Substitutions in a nanobody against glycine cleavage system protein H

The target was glycine cleavage system protein H from an unclassified Desulfovibrio.

Target sequence: MSLIPEDLRYSKDHMWVRMKDGEAVIGVTDYAQAQMDGITYMRIPSAGSHLAVGEVCGMVESSKPTKDLICPVKGEVAEANVALDSTPELCNKDPYGKGWILRIKTVEAPKDLMDAAAYADFCKTASK

Starting nanobody, numbered sequentially rather than by an antibody scheme: EVQLVESGGGLVQAGGSLRLSCVASGIDIEGGWLAWYRQPPGNERDWVATIFDDYISYADSVKGRFTVSRDNAKNTLYLQMNSLEPEDTATYYCWDLDNAIWGQGTLVTVSS

Predicted complex (target, then binder):
């Protein structure tokens, strides 16, 4: 069973979103990190970069095939988690805390994000 | 050691066209994560377009008028600007999303 905090929103691409006051913090869900055993490297954009919903916002290297991270919100990167340069396994160990990836300034609420219950159901019916 | 150098700016009448160049050194344009921004006089920098692999995205204000391309052999990123309007007047910058590096900019002035 994967941990799914009730106070977050979730995308179909397995990204979590914490929204507050026109900003969004994003990362990979506990479900997604379990598919990315032993993350060794992440390529993520620098602060100042613009991102759109559905755009690649990162690439993860692990013991498994490389995975693209798909941005769940539209906005400008305010901060990238510099700890992931040296300690990318924080996404495995603490995906909702120290494993955050980007903080994004956004002016509109994203549509089509799931609450925790909907995401839990989505994960049950998602194929492998 | 990473450097981005823009050129091709100038004065052009409304309805005209310009092509901007951004020559890179210290990185390969192929596989680069790059963007064009612009700063109108007295205003903040605005995003114009981003290119990553085969993905290219544009700001709504320039869609259909501006085209991003790259020439890997010349290590150069281009911005083709058509149907220029006075509100396109700005200093144009290229930006490296991986390295957080700006070029020095090239001024485009569109007269009515």
């Amino acid at each position: 069973m994967s941990l799914i905090p009730e106070d977050l929103r979730y995308s179909k691409d397995h990204m979590w979103v914490r929204m507050k006051d026109g900003e969004a913090v994003i990362g990979v869900t506990d479900y997604a990190q379990a598919q990315m055993d032993g993350i060794t490297y992440m390529r993520i954009p620098s602060a100042g970069s613009h991102l759109a919903v559905g755009e690649v916002c990162g690439m993860v290297e692990s013991s498994k095939p490389t995975k693209d991270l798909i941005c769940p919100v539209k906005g400008e990167v305010a901060e990238a988690n510099v700890a992931l340069d040296s300690t990318p396994e924080l996404c495995n160990k603490d995906p909702y805390g120290k494993g955050w990836i980007l903080r994004i300034k956004t002016v509109e609420a994203p549509k089509d994000l799931m609450d925790a219950a909907a995401y839990a159901d989505f994960c049950k019916t998602a194929s492998k | 050691e990473v450097q981005l150098v823009e050129s091709g700016g100038g004065l052009v009448q409304a309805g005209g066209s310009l092509r901007l160049s951004c020559v890179a050194s210290g990185i390969d344009i192929e596989g680069g994560w790059l963007a064009w921004y612009r700063q109108p006089p007295g205003n903040e920098r605005d995003w114009v377009a981003t290119i990553f692999d085969d993905y290219i995205s544009y700001a709504d204000s320039v869609k259909g008028r501006f085209t991003v391309s790259r020439d890997n052999a010349k290590n150069t990123l281009y911005l083709q600007m058509n149907s220029l309007e006075p509100e396109d007047t700005a200093t144009y910058y290229c930006w490296d999303l991986d390295n957080a590096i700006w070029g020095q900019g090239t001024l485009v002035t569109v007269s009515s």

All structures and changes in binding described here came from prediction, not measurement.

1. The first candidate carried F52V in the binder's CDR2, where the phenylalanine lay against target R43, V56 and M59. It was predicted to stabilize the complex and became the baseline. Valine kept only the M59 contact, while binder W33 now reached that methionine too. Removing the ring may have let its neighbour settle closer.

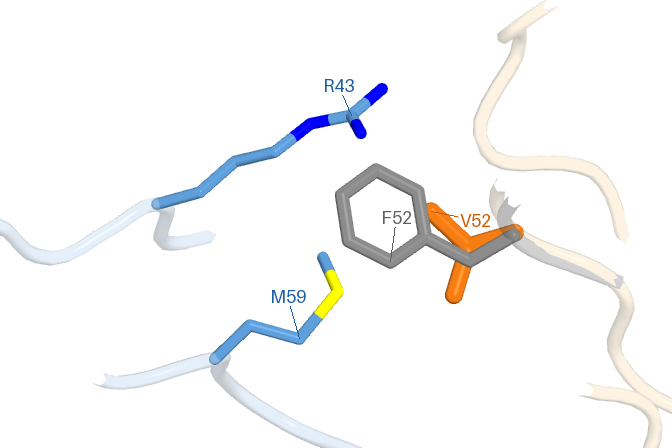
F52V near target R43 and M59, with the old binder laid onto the new pose, the old side chain gray, the new one orange and target residues blue. Here and below, any dashes link polar atoms that lie close in one sampled model; the text counts only contacts that most of the models share.

2. D54S replaced a CDR2 aspartate that had no lasting contact with the target. Predicted binding was essentially unchanged, so the baseline stayed. Serine found no partner either, which probably explains the indifference, although binder W33 lost touch with target V56.

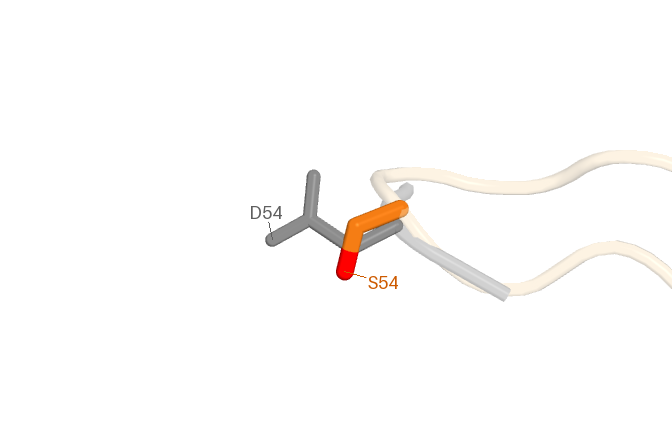
D54S, with the old binder laid onto the new pose and no target residue close enough to draw.

3. T50R, L97R and D98G came together. Binder T50 grazed target E55, while in CDR3, L97 rested on target P45 and hydrogen-bonded to S46 through its backbone, and D98 formed a salt bridge with target R43. The combination was expected to hurt badly and was dropped. No reliable pose emerged, plausibly because it removed the salt bridge and forced long, charged side chains into the interface.

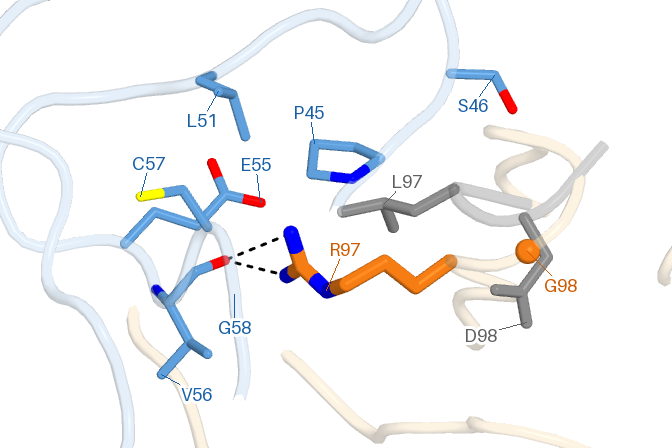
L97R and D98G with target P45, S46, L51 and E55 to G58.

4. G32L in CDR1 and Y55E in CDR2 changed residues that only brushed target R43 and D68, respectively. A large destabilization was predicted, and neither was kept. The binder could not be placed with confidence. Glutamate may have been repelled by D68, or the loop may have needed glycine's flexibility.

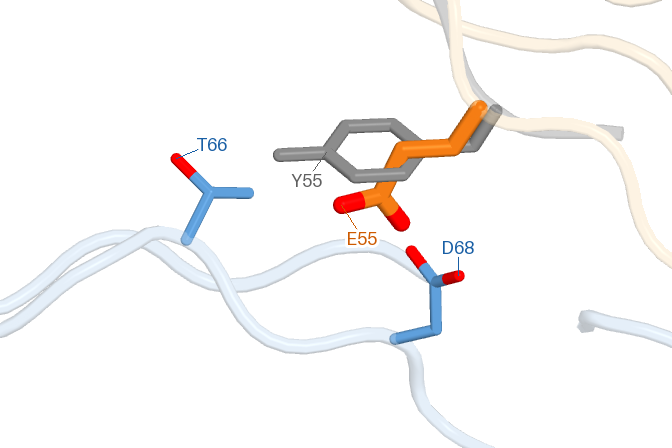
Y55E with target T66 and D68.

5. D98V and N99G altered the binder's salt-bridge partner for target R43 and an asparagine that skimmed target S46. This pair was expected to hurt severely, leaving the baseline in place. The pose became uncertain. Valine cannot pair with arginine's charge, though a looser CDR3 could also have contributed.

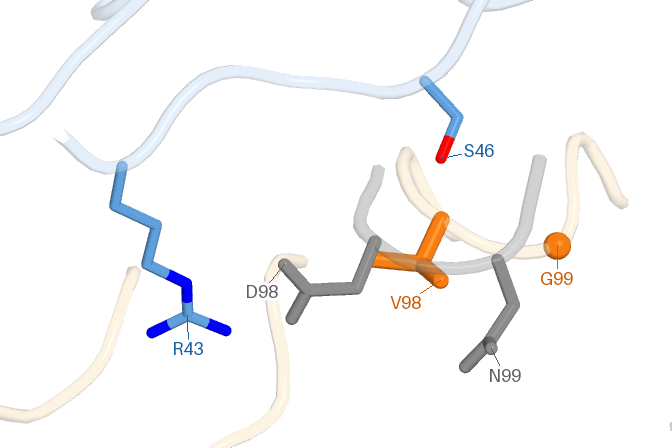
D98V and N99G with target R43 and S46.

6. W33F was paired with D53Q. The CDR1 tryptophan covered target R43 to P45 and V56 to M59, and the CDR2 aspartate formed a salt bridge with R43. Together they were predicted to stabilize the complex greatly, giving a new baseline. F33 held target R43 to P45, C57 and G58, while Q53 lay against M59. Binder T50 gained contact with target V56, and binder Y55 reached M59 and hydrogen-bonded to the T66 backbone. A closer fit of CDR2 seems to have outweighed the lost salt bridge.

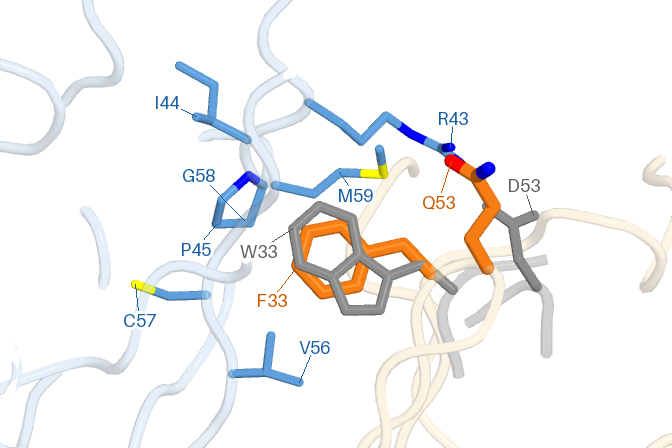
W33F and D53Q with target R43 to P45 and V56 to M59.

7. Q53D put aspartate back in place of the glutamine touching target M59. The reversal was expected to hurt, so glutamine stayed. Aspartate still touched M59 but sat near target E61 without regaining its salt bridge. Binder Y55 lost its contacts with target M59 and T66 and a hydrogen bond to the K67 backbone. Repulsion between like charges probably unsettled the loop.

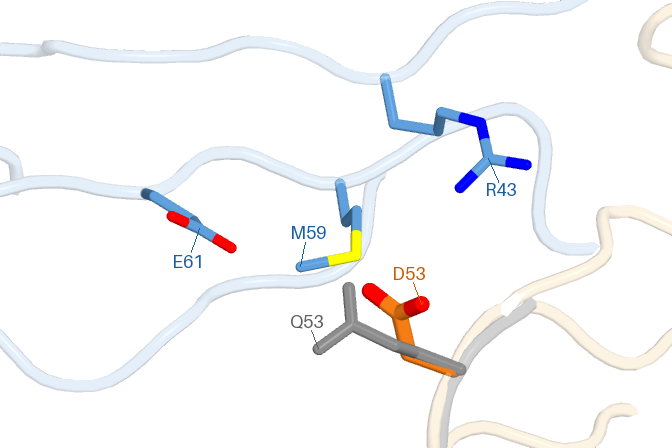
Q53D with target R43, M59 and E61.

8. F33M and T50A replaced the ring seated between target P45 and C57 and a threonine that now hydrogen-bonded to target E55 and touched V56. Strong destabilization was predicted, and the candidate was discarded. It had no dependable binding geometry. Losing either the rigid ring or the hydroxyl could account for that.

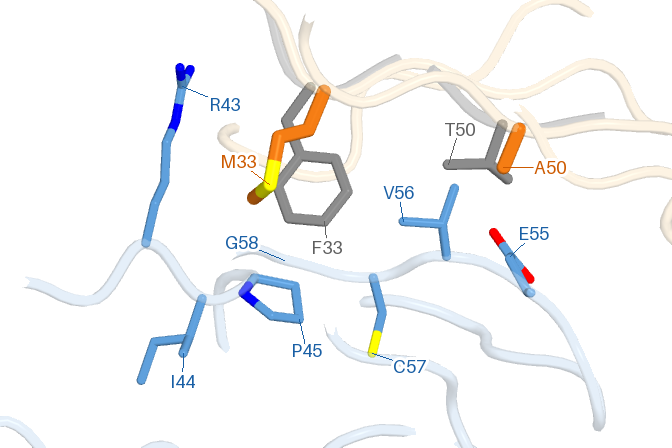
F33M and T50A with target R43 to P45 and E55 to G58.

9. The next candidate combined G32N, T50Y and Y55R. Binder G32 was at the fringe of target R43, T50 bonded to target E55, and Y55 lay along target M59 and T66 to D68, with hydrogen bonds to the backbone. The set was expected to hurt greatly and was not adopted. With the pose unresolved, crowding by tyrosine at 50 and loss of the ring at 55 were both possible causes.

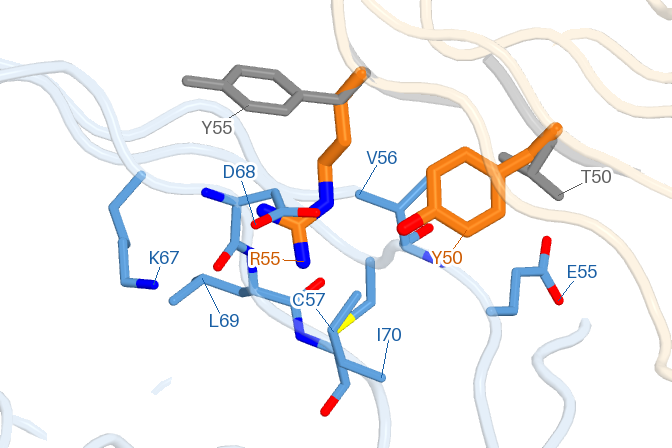
Y55R and T50Y laid onto the earlier design's pose, with target E55 to C57 and K67 to I70.

10. G32S and L97F changed the glycine beside target R43 and the leucine resting on target P45 and S49. The pair was predicted to destabilize the complex substantially and was rejected. S32 still only grazed R43, while F97 kept P45 but traded S49 for L51. Binder Y37 gained contact with target E55, but T50 lost its hydrogen bond there, and binder W47 left target A52 and G54. The larger ring may have shifted this side of the interface.

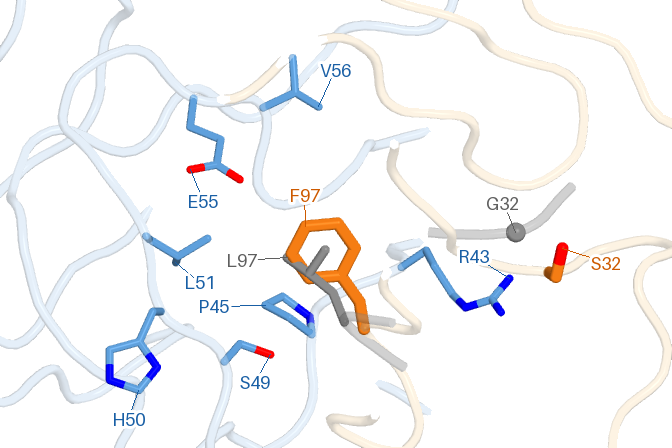
L97F and G32S with target R43, P45, S49 to L51, E55 and V56.

11. G32L and L97W put larger side chains at those same binder positions, near target R43 and P45. These too were expected to hurt badly, and the baseline held. No convincing complex was modelled. Excess bulk was a reasonable explanation, but either position could have been responsible.

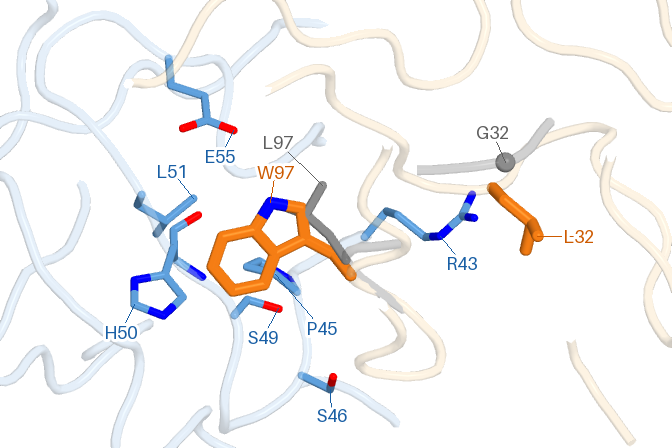
L97W and G32L laid onto the earlier design's pose, with target R43, P45, S46, S49 to L51 and E55.

12. F33E, S57V and L97I involved the binder's ring and leucine on target P45, plus a CDR2 serine that touched target E55 and hydrogen-bonded to the V56 backbone. The prediction was severe destabilization, so none was retained. The binder's position became unclear. Burying a charge at 33 or removing the serine hydroxyl would each be likely to carry a cost.

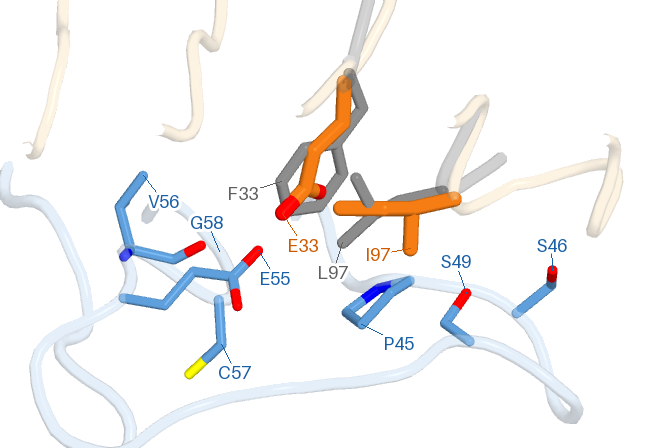
F33E and L97I laid onto the earlier design's pose, with target P45, S46, S49 and E55 to G58.

13. S57L changed only the binder serine bonded to the backbone of target V56. Alone, it was expected to hurt greatly, and serine was kept. No trustworthy pose remained. Leucine is larger and has no hydroxyl, suggesting that this spot needed a small hydrogen-bonding side chain.

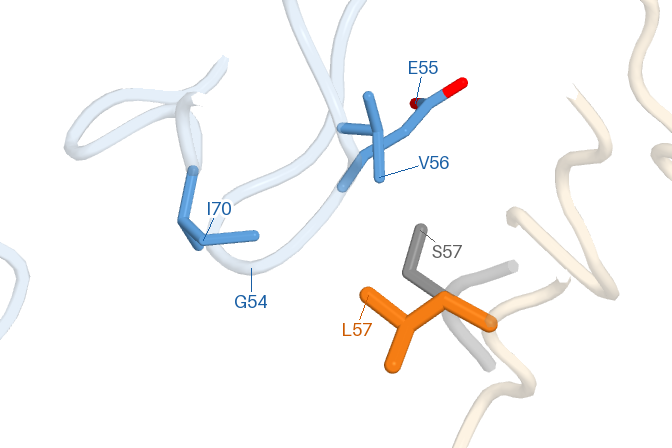
S57L with target G54 to V56 and I70.

14. G31A, A35I and Y55N were tried together. In CDR1, the G31 backbone hydrogen-bonded to target R43 and A35 was in faint contact with target E55, while binder Y55 covered target M59 and T66 to D68. They were predicted to destabilize the complex sharply and were set aside. The resulting pose was too uncertain to interpret, though CDR1 may have been crowded, and asparagine offers much less surface than tyrosine.

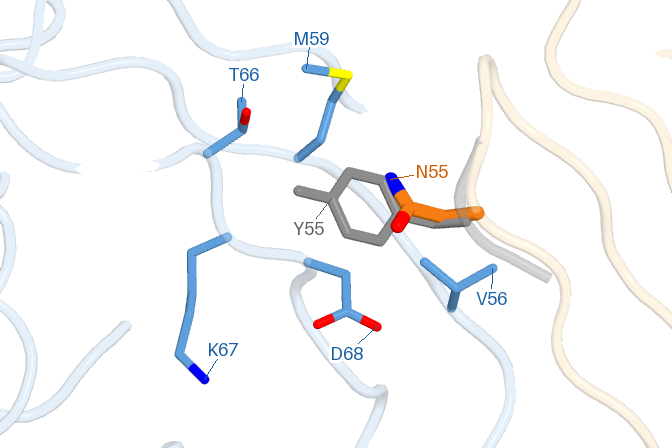
Y55N laid onto the earlier design's pose, with target V56, M59 and T66 to D68.

15. G32Q and F33L replaced the glycine near target R43 and the adjacent ring on target R43 to P45, C57 and G58. The baseline stood, as the pair was expected to hurt considerably. Again there was no reliable placement. Leucine may fit this patch less well than a flat ring, but every candidate that changed G32 had also fared poorly.

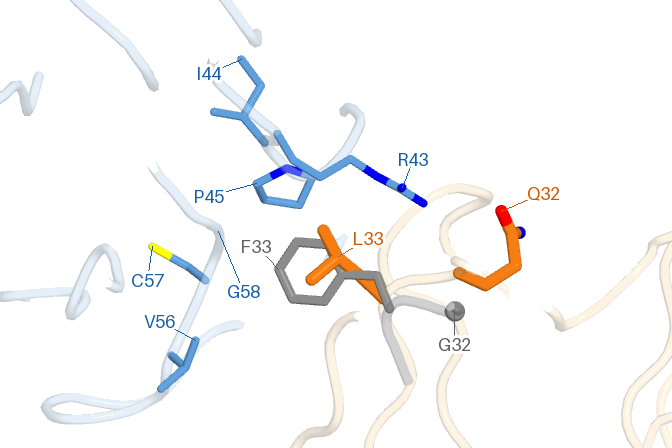
F33L and G32Q with target R43 to P45 and V56 to G58.

16. V52F restored phenylalanine where valine touched target V56 and M59, and N99H replaced the asparagine at the edge of target S46. A major destabilization was predicted, and both were dropped. The model did not settle on a credible pose. That agreed with the earlier preference for valine over the ring, although histidine's share was unknown.

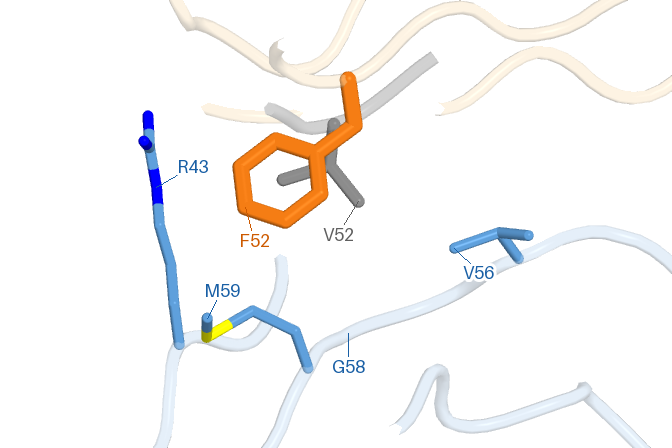
V52F with target R43, V56, G58 and M59.

17. D98S and N99D moved the binder's acid from its salt bridge with target R43 to the position skimming S46. This was expected to hurt a great deal and was not carried forward. S98 hydrogen-bonded to R43, D99 remained peripheral, and binder W95 exchanged target G48 for H50. A neutral hydrogen bond was apparently a poor replacement for the charge pair, or the acid was unwelcome at 99.

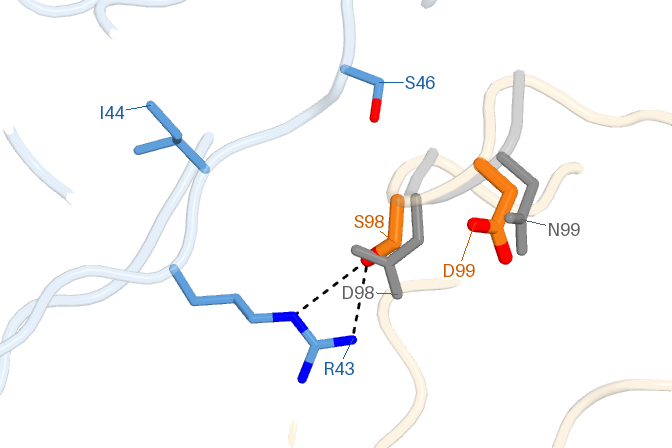
D98S and N99D with target R43, I44 and S46.

18. Y55F removed the hydroxyl from the tyrosine bonded to the backbone of target T66 and K67, and A100V enlarged a CDR3 alanine touching target G48. The pair was predicted to stabilize the complex and became the baseline. F55 kept the ring contacts without the hydrogen bonds, and V100 stayed on G48. Binder W95 lost G48, and L97 lost a hydrogen bond to target S46. The contacts did not explain the gain, but the hydroxyl appeared dispensable.

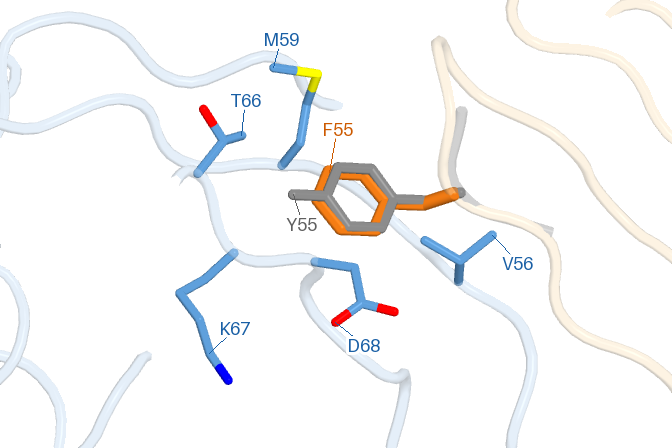
Y55F with target V56, M59 and T66 to D68.

19. V52L, D54S and D98E changed the valine now touching target R43, V56 and M59, the aspartate without a partner, and the acid paired with R43. The combination was expected to help and was adopted. L52 additionally reached target G58, and E98 kept the salt bridge while also lying against R43. Binder F33 and F55 gained contact with target V56 as T50 lost it. S54 still had no partner and had been neutral alone, so the longer side chains at 52 and 98 were the likelier contributors.

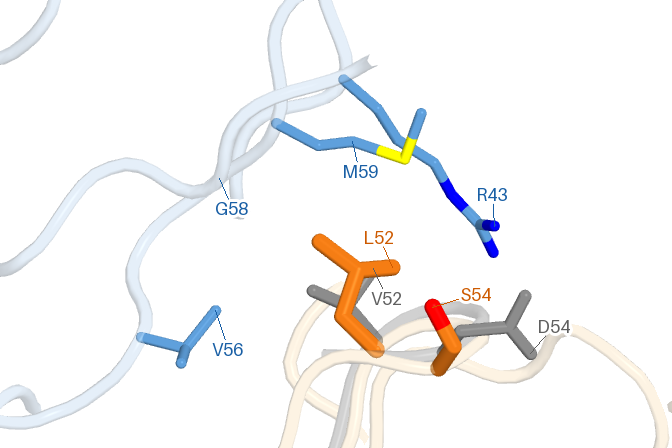
V52L and D54S with target R43, V56, G58 and M59.

Candidate 19 was the best overall, carrying W33F, F52L, D53Q, D54S, Y55F, D98E and A100V relative to the start. Its modelled interface was confident, and its predicted binding was far better than the starting nanobody's.

Final sequence: EVQLVESGGGLVQAGGSLRLSCVASGIDIEGGFLAWYRQPPGNERDWVATILQSFISYADSVKGRFTVSRDNAKNTLYLQMNSLEPEDTATYYCWDLENVIWGQGTLVTVSS

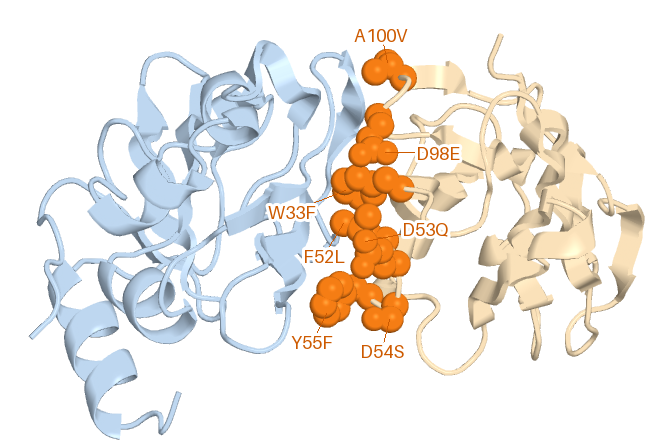
The whole final complex, with the target pale blue, the binder pale orange and side chains that differ from the start shown as orange spheres.

For this target, the predictions favored hydrophobic cover over I44, P45 and V56 to M59, extending to T66 to D68. The binder supplied it with phenylalanine at 33 and 55, an aliphatic side chain at 52 and leucine at 97. They also favored an acid at binder 98 for target R43, neutral glutamine at 53, and small hydroxyl side chains at 50 and 57 for target E55 and the V56 backbone. Framework Y37 and W47, with W95 and V100 in CDR3, completed the interface along target G48 to E55.

The clearest things to avoid, each predicted from a single substitution, were aspartate at binder 53 near target E61, leucine at 57 and phenylalanine at 52. Replacing G31 or G32, enlarging 50 or 97, and removing the rings at 33 and 55 or the charge at 98 were also disfavored, but only in combinations, so their individual costs remained uncertain.